Biochemist: The starting design is a 66-residue minibinder against a site-specific integrase from Aneurinibacillus, possibly just one domain of it.

Target: MATNPAHTVEKPKQKAKQFNVWSEEETIRFLAVAKQSRYYIVFLLAIYTGMRQGEILGLRVRDVDIQRRTISINRIMLNNGKGFKEGTKTSGSSRTVVFPSSIVPDLQKAIEGKQPDDTLVMTSICTTLKPNNITRRFRNLIEVAKVPKIRFHDLRHTHATIMLKQGVHPKIVAERLGHSRTQLTLDTYSHVLPSMQAEAADNFGQVLDRYATKNTTTSEN

Starting binder: QEEEEEEDEEEEELLEDYEDQRLLIMLVYEKAEEAKPKNPEKAEFYLKLLDELRRQLEALDRKYNQ

The two are predicted to dock like this:
Amino acid sequence: MATNPAHTVEKPKQKAKQFNVWSEEETIRFLAVAKQSRYYIVFLLAIYTGMRQGEILGLRVRDVDIQRRTISINRIMLNNGKGFKEGTKTSGSSRTVVFPSSIVPDLQKAIEGKQPDDTLVMTSICTTLKPNNITRRFRNLIEVAKVPKIRFHDLRHTHATIMLKQGVHPKIVAERLGHSRTQLTLDTYSHVLPSMQAEAADNFGQVLDRYATKNTTTSEN
Amino acid sequence: QEEEEEEDEEEEELLEDYEDQRLLIMLVYEKAEEAKPKNPEKAEFYLKLLDELRRQLEALDRKYNQ
Repeated sequence: MATNPAHTVEKPKQKAKQFNVWSEEETIRFLAVAKQSRYYIVFLLAIYTGMRQGEILGLRVRDVDIQRRTISINRIMLNNGKGFKEGTKTSGSSRTVVFPSSIVPDLQKAIEGKQPDDTLVMTSICTTLKPNNITRRFRNLIEVAKVPKIRFHDLRHTHATIMLKQGVHPKIVAERLGHSRTQLTLDTYSHVLPSMQAEAADNFGQVLDRYATKNTTTSEN
Repeated sequence: QEEEEEEDEEEEELLEDYEDQRLLIMLVYEKAEEAKPKNPEKAEFYLKLLDELRRQLEALDRKYNQ
């Protein structure tokens, strides 16, 4: 009776229980199909920044700084699509995420012809089912791309998993997800994290670019 | 009516936060295990971070059950 099997078994079993995430190749296959969708920027941001759907849909043009390559996350769209809630209530506070240079052209295109207070994601017709339309489109694109079926929120988990696989420091990943700011009182990394986040974001983009190039060159039978 | 929709959104946000925290715990645990044979000081850092993340999970669990 010297062993404590509950402690040992619980940790390995929790570790073995996997989240549903895409590989880099599956992610690129999805993006290639999604590029023609009017909602492409939504899927792109979810994958490249790890933002929640409501956070992406709540973005204004003014929240994106192309030169600094930052997005300020300070409001969310309500699930019914009929308004916004200031701040990120459950996470505590607003945050800034850095995006890689590889998606700058896509963000510039999304901003074109819009005013600073305009919502970044295009709306063609005023509807009350905007989030539901994105979820429906996501499912259709998954079927066309022939990638595993996951939830929209699992794109954020895919982002985090790929970053850690690349060797990104876990505190940077936690900051991008918005889960660590108030609980890191034992560590004083605040002045180092912004530049490290920028490097991590660019490395993430470069890895996906390599997979996109690889798929193009292998299409020759 | 609006109050029910706000309560549903708050519950959904808490559930997503809970899932995110569980993922982060799993990923940090993996980094700690990777570090143990090579760099015990780095592994100790990850274990301390893991303890903080678990406390955050307990706080989320209490909010979710209220």

How does it sit?

Structural biologist: Structures and outcomes here are computed, not measured, with each effect drawn from comparing predicted interfaces. The binder's first helix makes most of the contacts. Its Glu16, Asp17, Glu19 and Asp20 face a basic patch formed by target Arg52, Arg151 and Arg156. Further along, binder Leu23, Leu24 and Leu27 meet target Phe19, Ala174 and Leu164, respectively. The second helix rests against target Pro170 and its neighbours.

Biochemist: Take binder Tyr29 to Trp and Tyr46 to Ile. Tyr29 has no stable contact, while Tyr46 lies against target Pro170. Is this variant predicted to improve on the start?

Structural biologist: No, it is a step backward, with no reliable placement on the target. Losing the ring against Pro170 may matter, but either edit could be responsible.

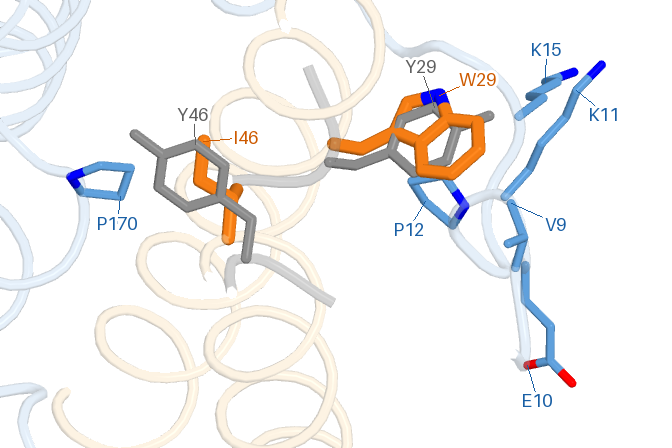
Binder Tyr29 to Trp and Tyr46 to Ile near target Lys11, Pro12 and Pro170, with old side chains gray, new ones orange and target residues blue. The close-ups each come from a single predicted structure, whose polar contacts are dashed; only those that persist from model to model count as bonds in the text.

Biochemist: Binder Glu19 forms a salt bridge with target Arg151. Would Glu19 to Arg be worth keeping?

Structural biologist: No, predicted binding declines sharply, and the binder's position becomes uncertain. Reversing the charge probably turns attraction to Arg151 into repulsion.

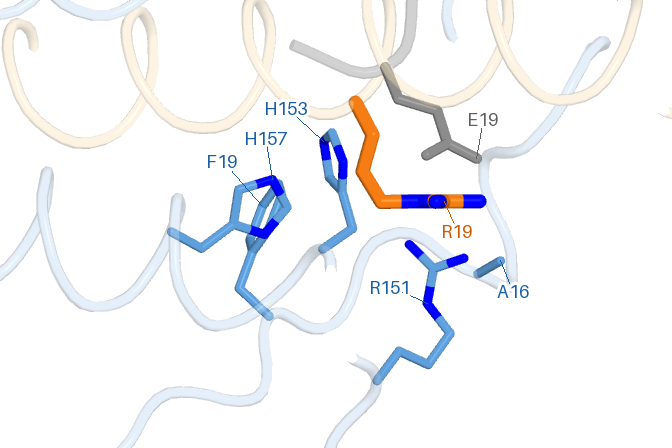
Binder Glu19 to Arg near target Arg151, His153 and His157.

Biochemist: Binder Glu10 grazes target Lys85, Lys89 and Thr90, while binder Asp17 pairs with target Arg52 and touches His179. Glu10 to Leu with Asp17 to Thr: keep or toss?

Structural biologist: Either. Predicted binding is about the same, and ties leave the running best in place. Thr17 hydrogen-bonds to Arg52, suggesting that a neutral polar group can serve here. Leu10 makes no lasting contact.

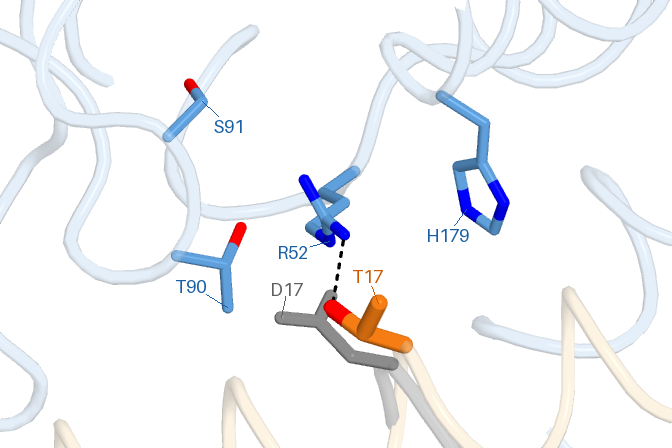
Binder Asp17 to Thr near target Arg52 and His179.

Biochemist: Binder Asp20 forms salt bridges with target Arg52 and Arg156, and hydrogen bonds with His153, His157 and His179. Is Asp20 to Glu a predicted improvement?

Structural biologist: No, a large step backward, without a dependable bound arrangement. The charge is unchanged, so the extra methylene probably pushes the carboxylate out of a closely fitted network.

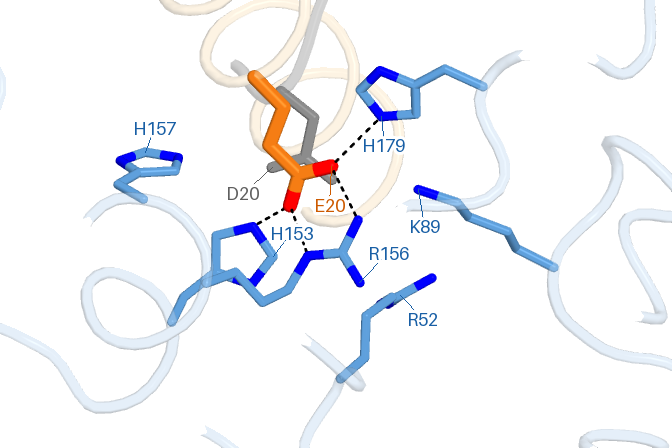
Binder Asp20 to Glu among target Arg52, His153, Arg156, His157 and His179.

Biochemist: Binder Phe45 rests against target His169 and Lys171. If Phe45 to Asp were adopted, would it be worth keeping?

Structural biologist: Yes, predicted binding improves, and this becomes the running best. Asp45 has no consistent target contact, so its contacts don't explain the gain. An acid may simply suit the surroundings of Lys171.

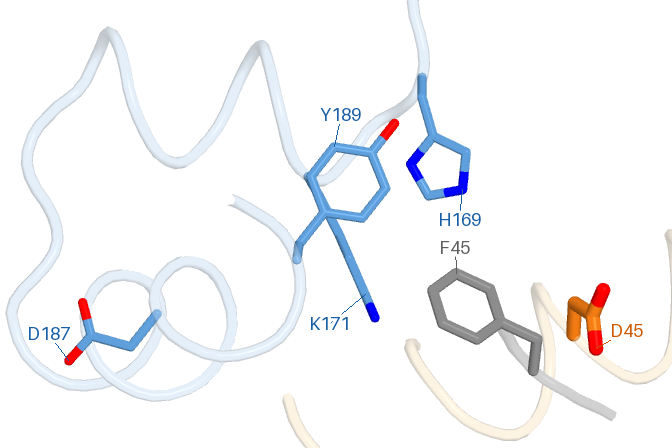
Binder Phe45 to Asp near target His169 and Lys171.

Biochemist: Binder Glu5 brushes target Asn80, and binder Glu16 now just leans on target His153. Glu5 to Asp with Glu16 to Gln: keep or toss?

Structural biologist: Either, as modelled binding hardly moves. Both contacts persist, though the binder shifts and its Leu24 leaves target His179. Packing against His153 apparently needs no charge.

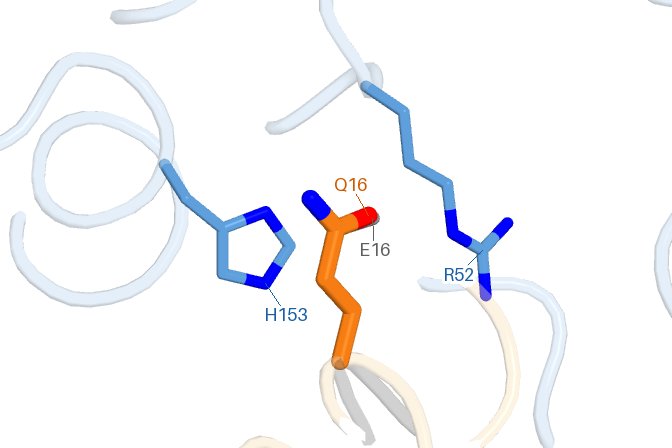
Binder Glu16 to Gln near target Arg52 and His153.

Biochemist: Binder Leu24 sits against target Ala174 and His179. Is Leu24 to Asn predicted to beat the running best?

Structural biologist: No, it is far worse, and no convincing placement emerges. A polar amide probably pays to shed its water here without replacing leucine's hydrophobic packing.

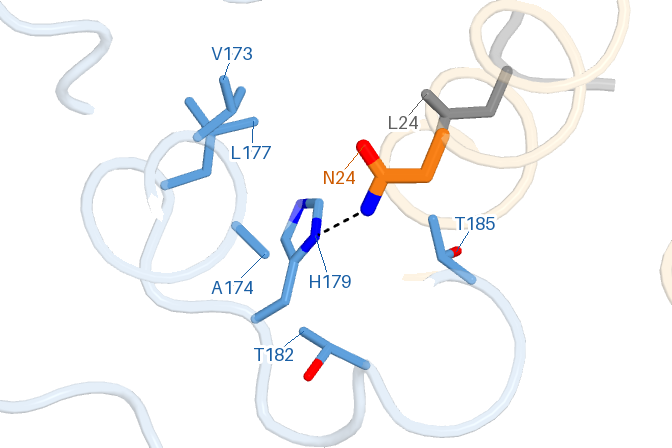
Binder Leu24 to Asn near target Ala174, Leu177 and His179.

Biochemist: Binder Glu9 lies along target Leu78 and Asn79, hydrogen-bonding to the latter's backbone. Binder Arg54 has no regular partner. Would Glu9 to Thr with Arg54 to Glu be worth keeping?

Structural biologist: Not especially; predicted binding barely changes. Thr9 keeps the backbone bond, and Glu54 stays free. Binder Glu5 and Glu13 gain packing on target Asn80 and Ile76, while target Arg52 switches from binder Asp20 to Glu16. These changes may offset the packing lost at position 9.

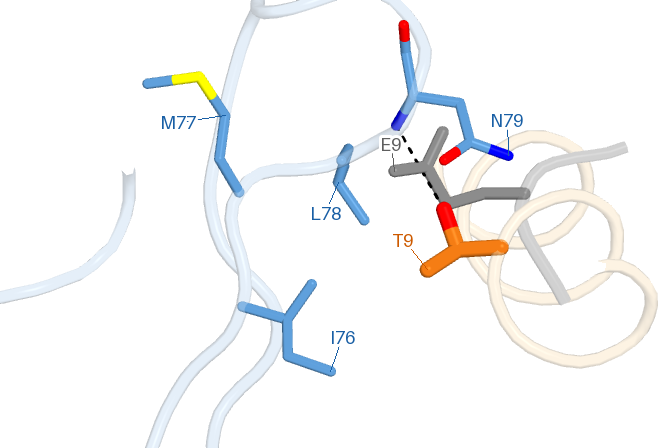
Binder Glu9 to Thr near target Leu78 and Asn79.

Biochemist: Binder Lys63 has no lasting hold on the target. Lys63 to Gln: keep or toss?

Structural biologist: Either. Expected binding is essentially unaffected. Gln63 only skims target Arg181, so the position seems peripheral.

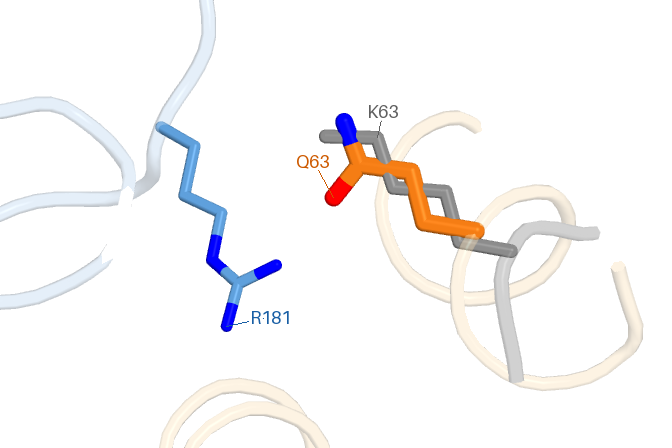
Binder Lys63 to Gln near target Arg181.

Biochemist: Binder Glu10 currently lacks a stable partner, while Glu19 still pairs with target Arg151. Is Glu10 to Asp with Glu19 to Lys a predicted improvement?

Structural biologist: No, a large step backward, leaving the binder without a trustworthy position. The edits aren't separated, but another positive charge facing Arg151 is the likely cause.

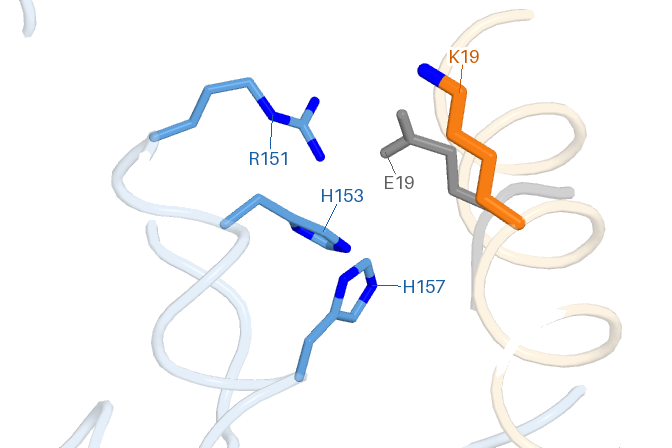
Binder Glu19 to Lys near target Arg151, His153 and His157.

Biochemist: Would binder Glu9 to Gly with Glu19 to Ile be worth keeping? The first glutamate contacts target Leu78 and Asn79, the second target Arg151.

Structural biologist: No, predicted binding falls steeply, and the docking is uncertain. Isoleucine cannot form the salt bridge, so losing the acid may be costly even without repulsion. However, glycine could also weaken the helix and its hold on Asn79.

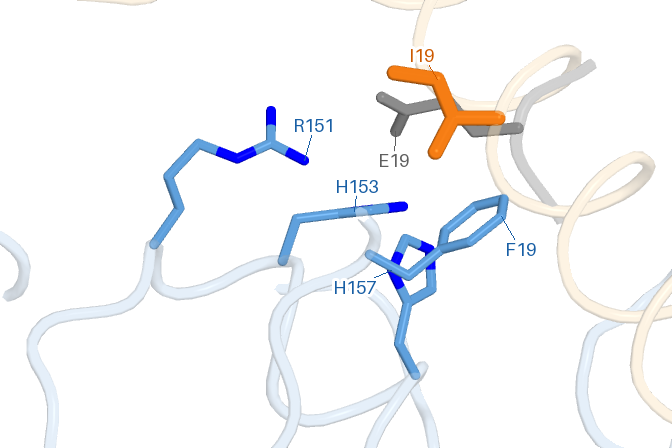
Binder Glu19 to Ile near target Phe19, Arg151 and His157.

Biochemist: Binder Glu13 now touches target Lys89, and binder Gln56 hydrogen-bonds to the backbone of target Arg181 and Thr182. Glu13 to Met with Gln56 to Ile: keep or toss?

Structural biologist: Either; computed binding stays about level. Met13 meets target Ile76, and Ile56 meets target Leu184 and Leu186. The binder shifts: its Glu10 pairs with target Arg181, its Glu52 reaches Leu186, and its Leu24 leaves target His179. Gains and losses seem to cancel.

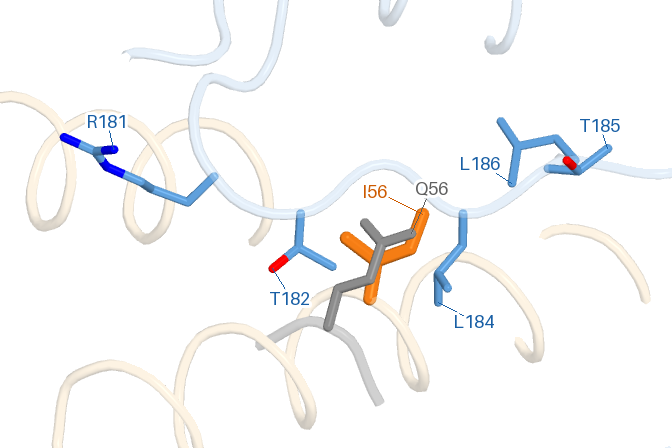
Binder Gln56 to Ile near target Arg181, Thr182, Leu184 and Leu186.

Biochemist: Binder Glu16 touches target His153, and binder Leu49 rests on target Pro170 and Lys171. Is Glu16 to Gln with Leu49 to Val predicted to improve on the running best?

Structural biologist: Yes, and both edits carry forward. Gln16 stays on His153, while Val49 only brushes target His169 and Pro170. The binder shifts, losing the links from its Asp20, Leu24 and Lys31 to target Arg52, His179 and Leu164, respectively. The contacts don't explain the gain, though a smaller side chain might let the helices settle better.

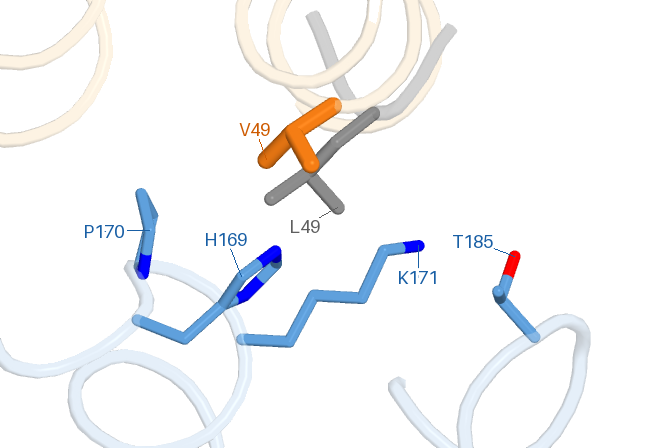
Binder Leu49 to Val near target His169, Pro170 and Lys171.

Biochemist: Binder Glu9 still meets target Leu78 and Asn79, and binder Asp20 engages target His153, Arg156, His157 and His179. Would Glu9 to Phe with Asp20 to Asn be worth keeping?

Structural biologist: No, predicted binding declines greatly. Phe9 touches Asn79 without the backbone bond. Asn20 hydrogen-bonds to Arg156 and His179, but loses the salt bridge and the hydrogen bonds to His153 and His157. The missing charge is a plausible cause, though Phe9 may contribute.

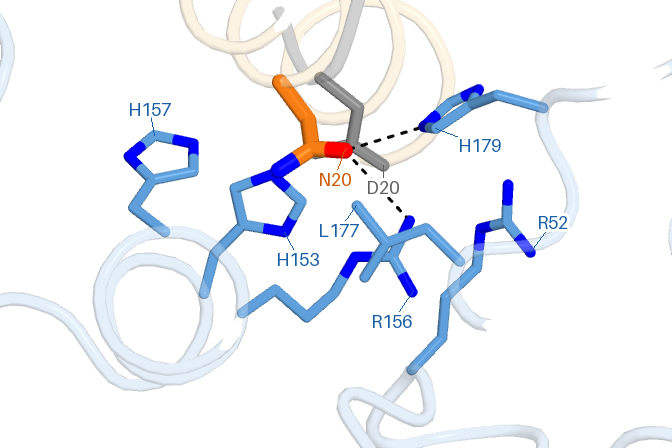
Binder Asp20 to Asn among target His153, Arg156, His157 and His179.

Biochemist: Binder Glu9 has those same contacts, and Leu53 has no firm ones. Glu9 to His with Leu53 to Phe: keep or toss?

Structural biologist: Keep; predicted binding improves, and both join the running best. His9 lies against target Ile76 and Asn79 and hydrogen-bonds to the latter. Phe53 reaches target Pro170, Lys171 and Ala174, probably covering surface that leucine could not. Either edit, or both, may supply the gain.

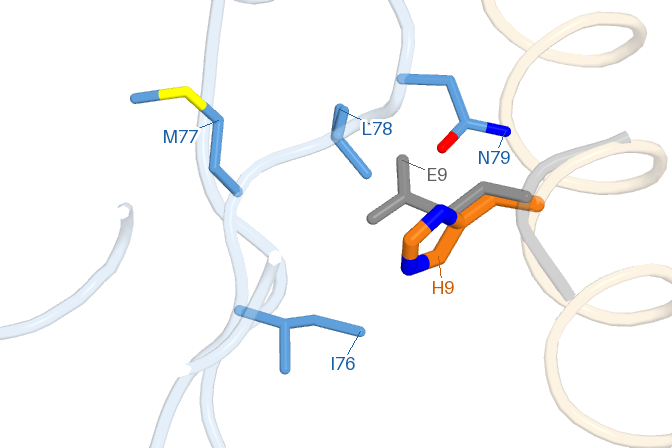
Binder Glu9 to His near target Ile76 and Asn79.

Biochemist: Binder Glu4 has no settled contact, while Arg22 hydrogen-bonds to target Gln18. Is Glu4 to Pro with Arg22 to Glu a predicted improvement?

Structural biologist: No, roughly equal. Pro4 grazes target Asn80, which loses its hydrogen bond to binder Glu5. Glu22 pairs with target Lys17 and touches Gln14 and Phe19, and further contacts appear with target Glu10, Lys11 and Pro12. That end of the target may be too flexible to add much.

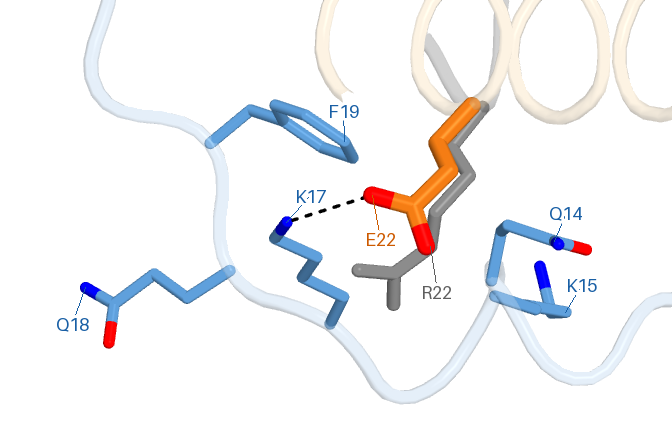
Binder Arg22 to Glu near target Gln14, Lys17, Gln18 and Phe19.

Biochemist: Binder Gln16 and Met26 lie against target His153 and Phe19, respectively. Would Gln16 to Glu with Met26 to Lys be worth keeping?

Structural biologist: Not especially; modelled binding barely changes. Both contacts survive, although binder Glu5 loses its hydrogen bond to target Asn80. Lysine's hydrocarbon stem probably stands in for methionine.

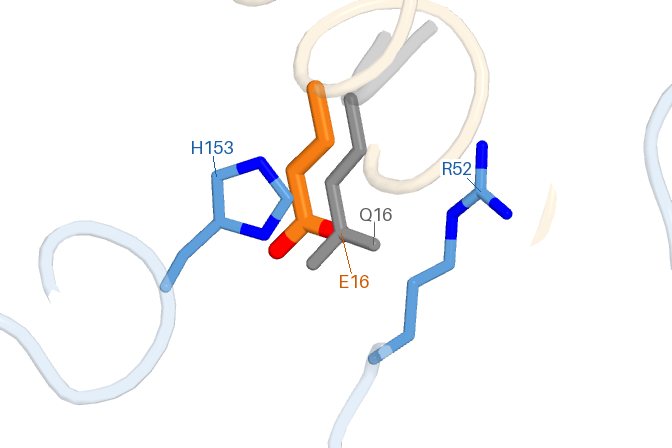
Binder Gln16 to Glu near target Arg52 and His153.

Biochemist: Which design is best overall?

Structural biologist: The one carrying Glu9 to His, Glu16 to Gln, Phe45 to Asp, Leu49 to Val and Leu53 to Phe. Its predicted binding is far better than the start's, and its interface is modelled with confidence.

Final binder: QEEEEEEDHEEEELLQDYEDQRLLIMLVYEKAEEAKPKNPEKAEDYLKVLDEFRRQLEALDRKYNQ

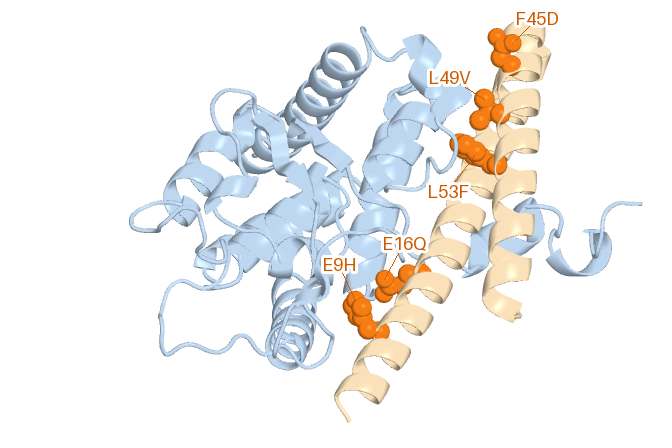
The final complex, with the target pale blue, the binder pale orange and side chains that differ from the start as orange spheres.

Biochemist: What does this target want from a binder?

Structural biologist: The predictions favor two acidic anchors on the binder: Glu19 against target Arg151, and the short Asp20 among target Arg156, His153, His157 and His179. Beside them they favor a hydrophobic face, notably binder Leu24 on target Ala174 and Leu177. Binder Leu23, Leu27 and Val28 extend that face, though no variant tests them.

Around target Pro170, the favored binder combination is Tyr46, Val49 and Phe53, with Asp rather than Phe at 45. Binder position 9 appears to suit a side chain that hydrogen-bonds to target Asn79. Apart from Asp45, these preferences rest on paired edits. Binder positions 16, 17, 22 and 26 look more tolerant, and extra peripheral contacts need not help.

The predictions argue against a positive charge at binder position 19, a longer acid at 20 or a small polar residue at 24. Less directly, they also argue against neutralizing either anchor.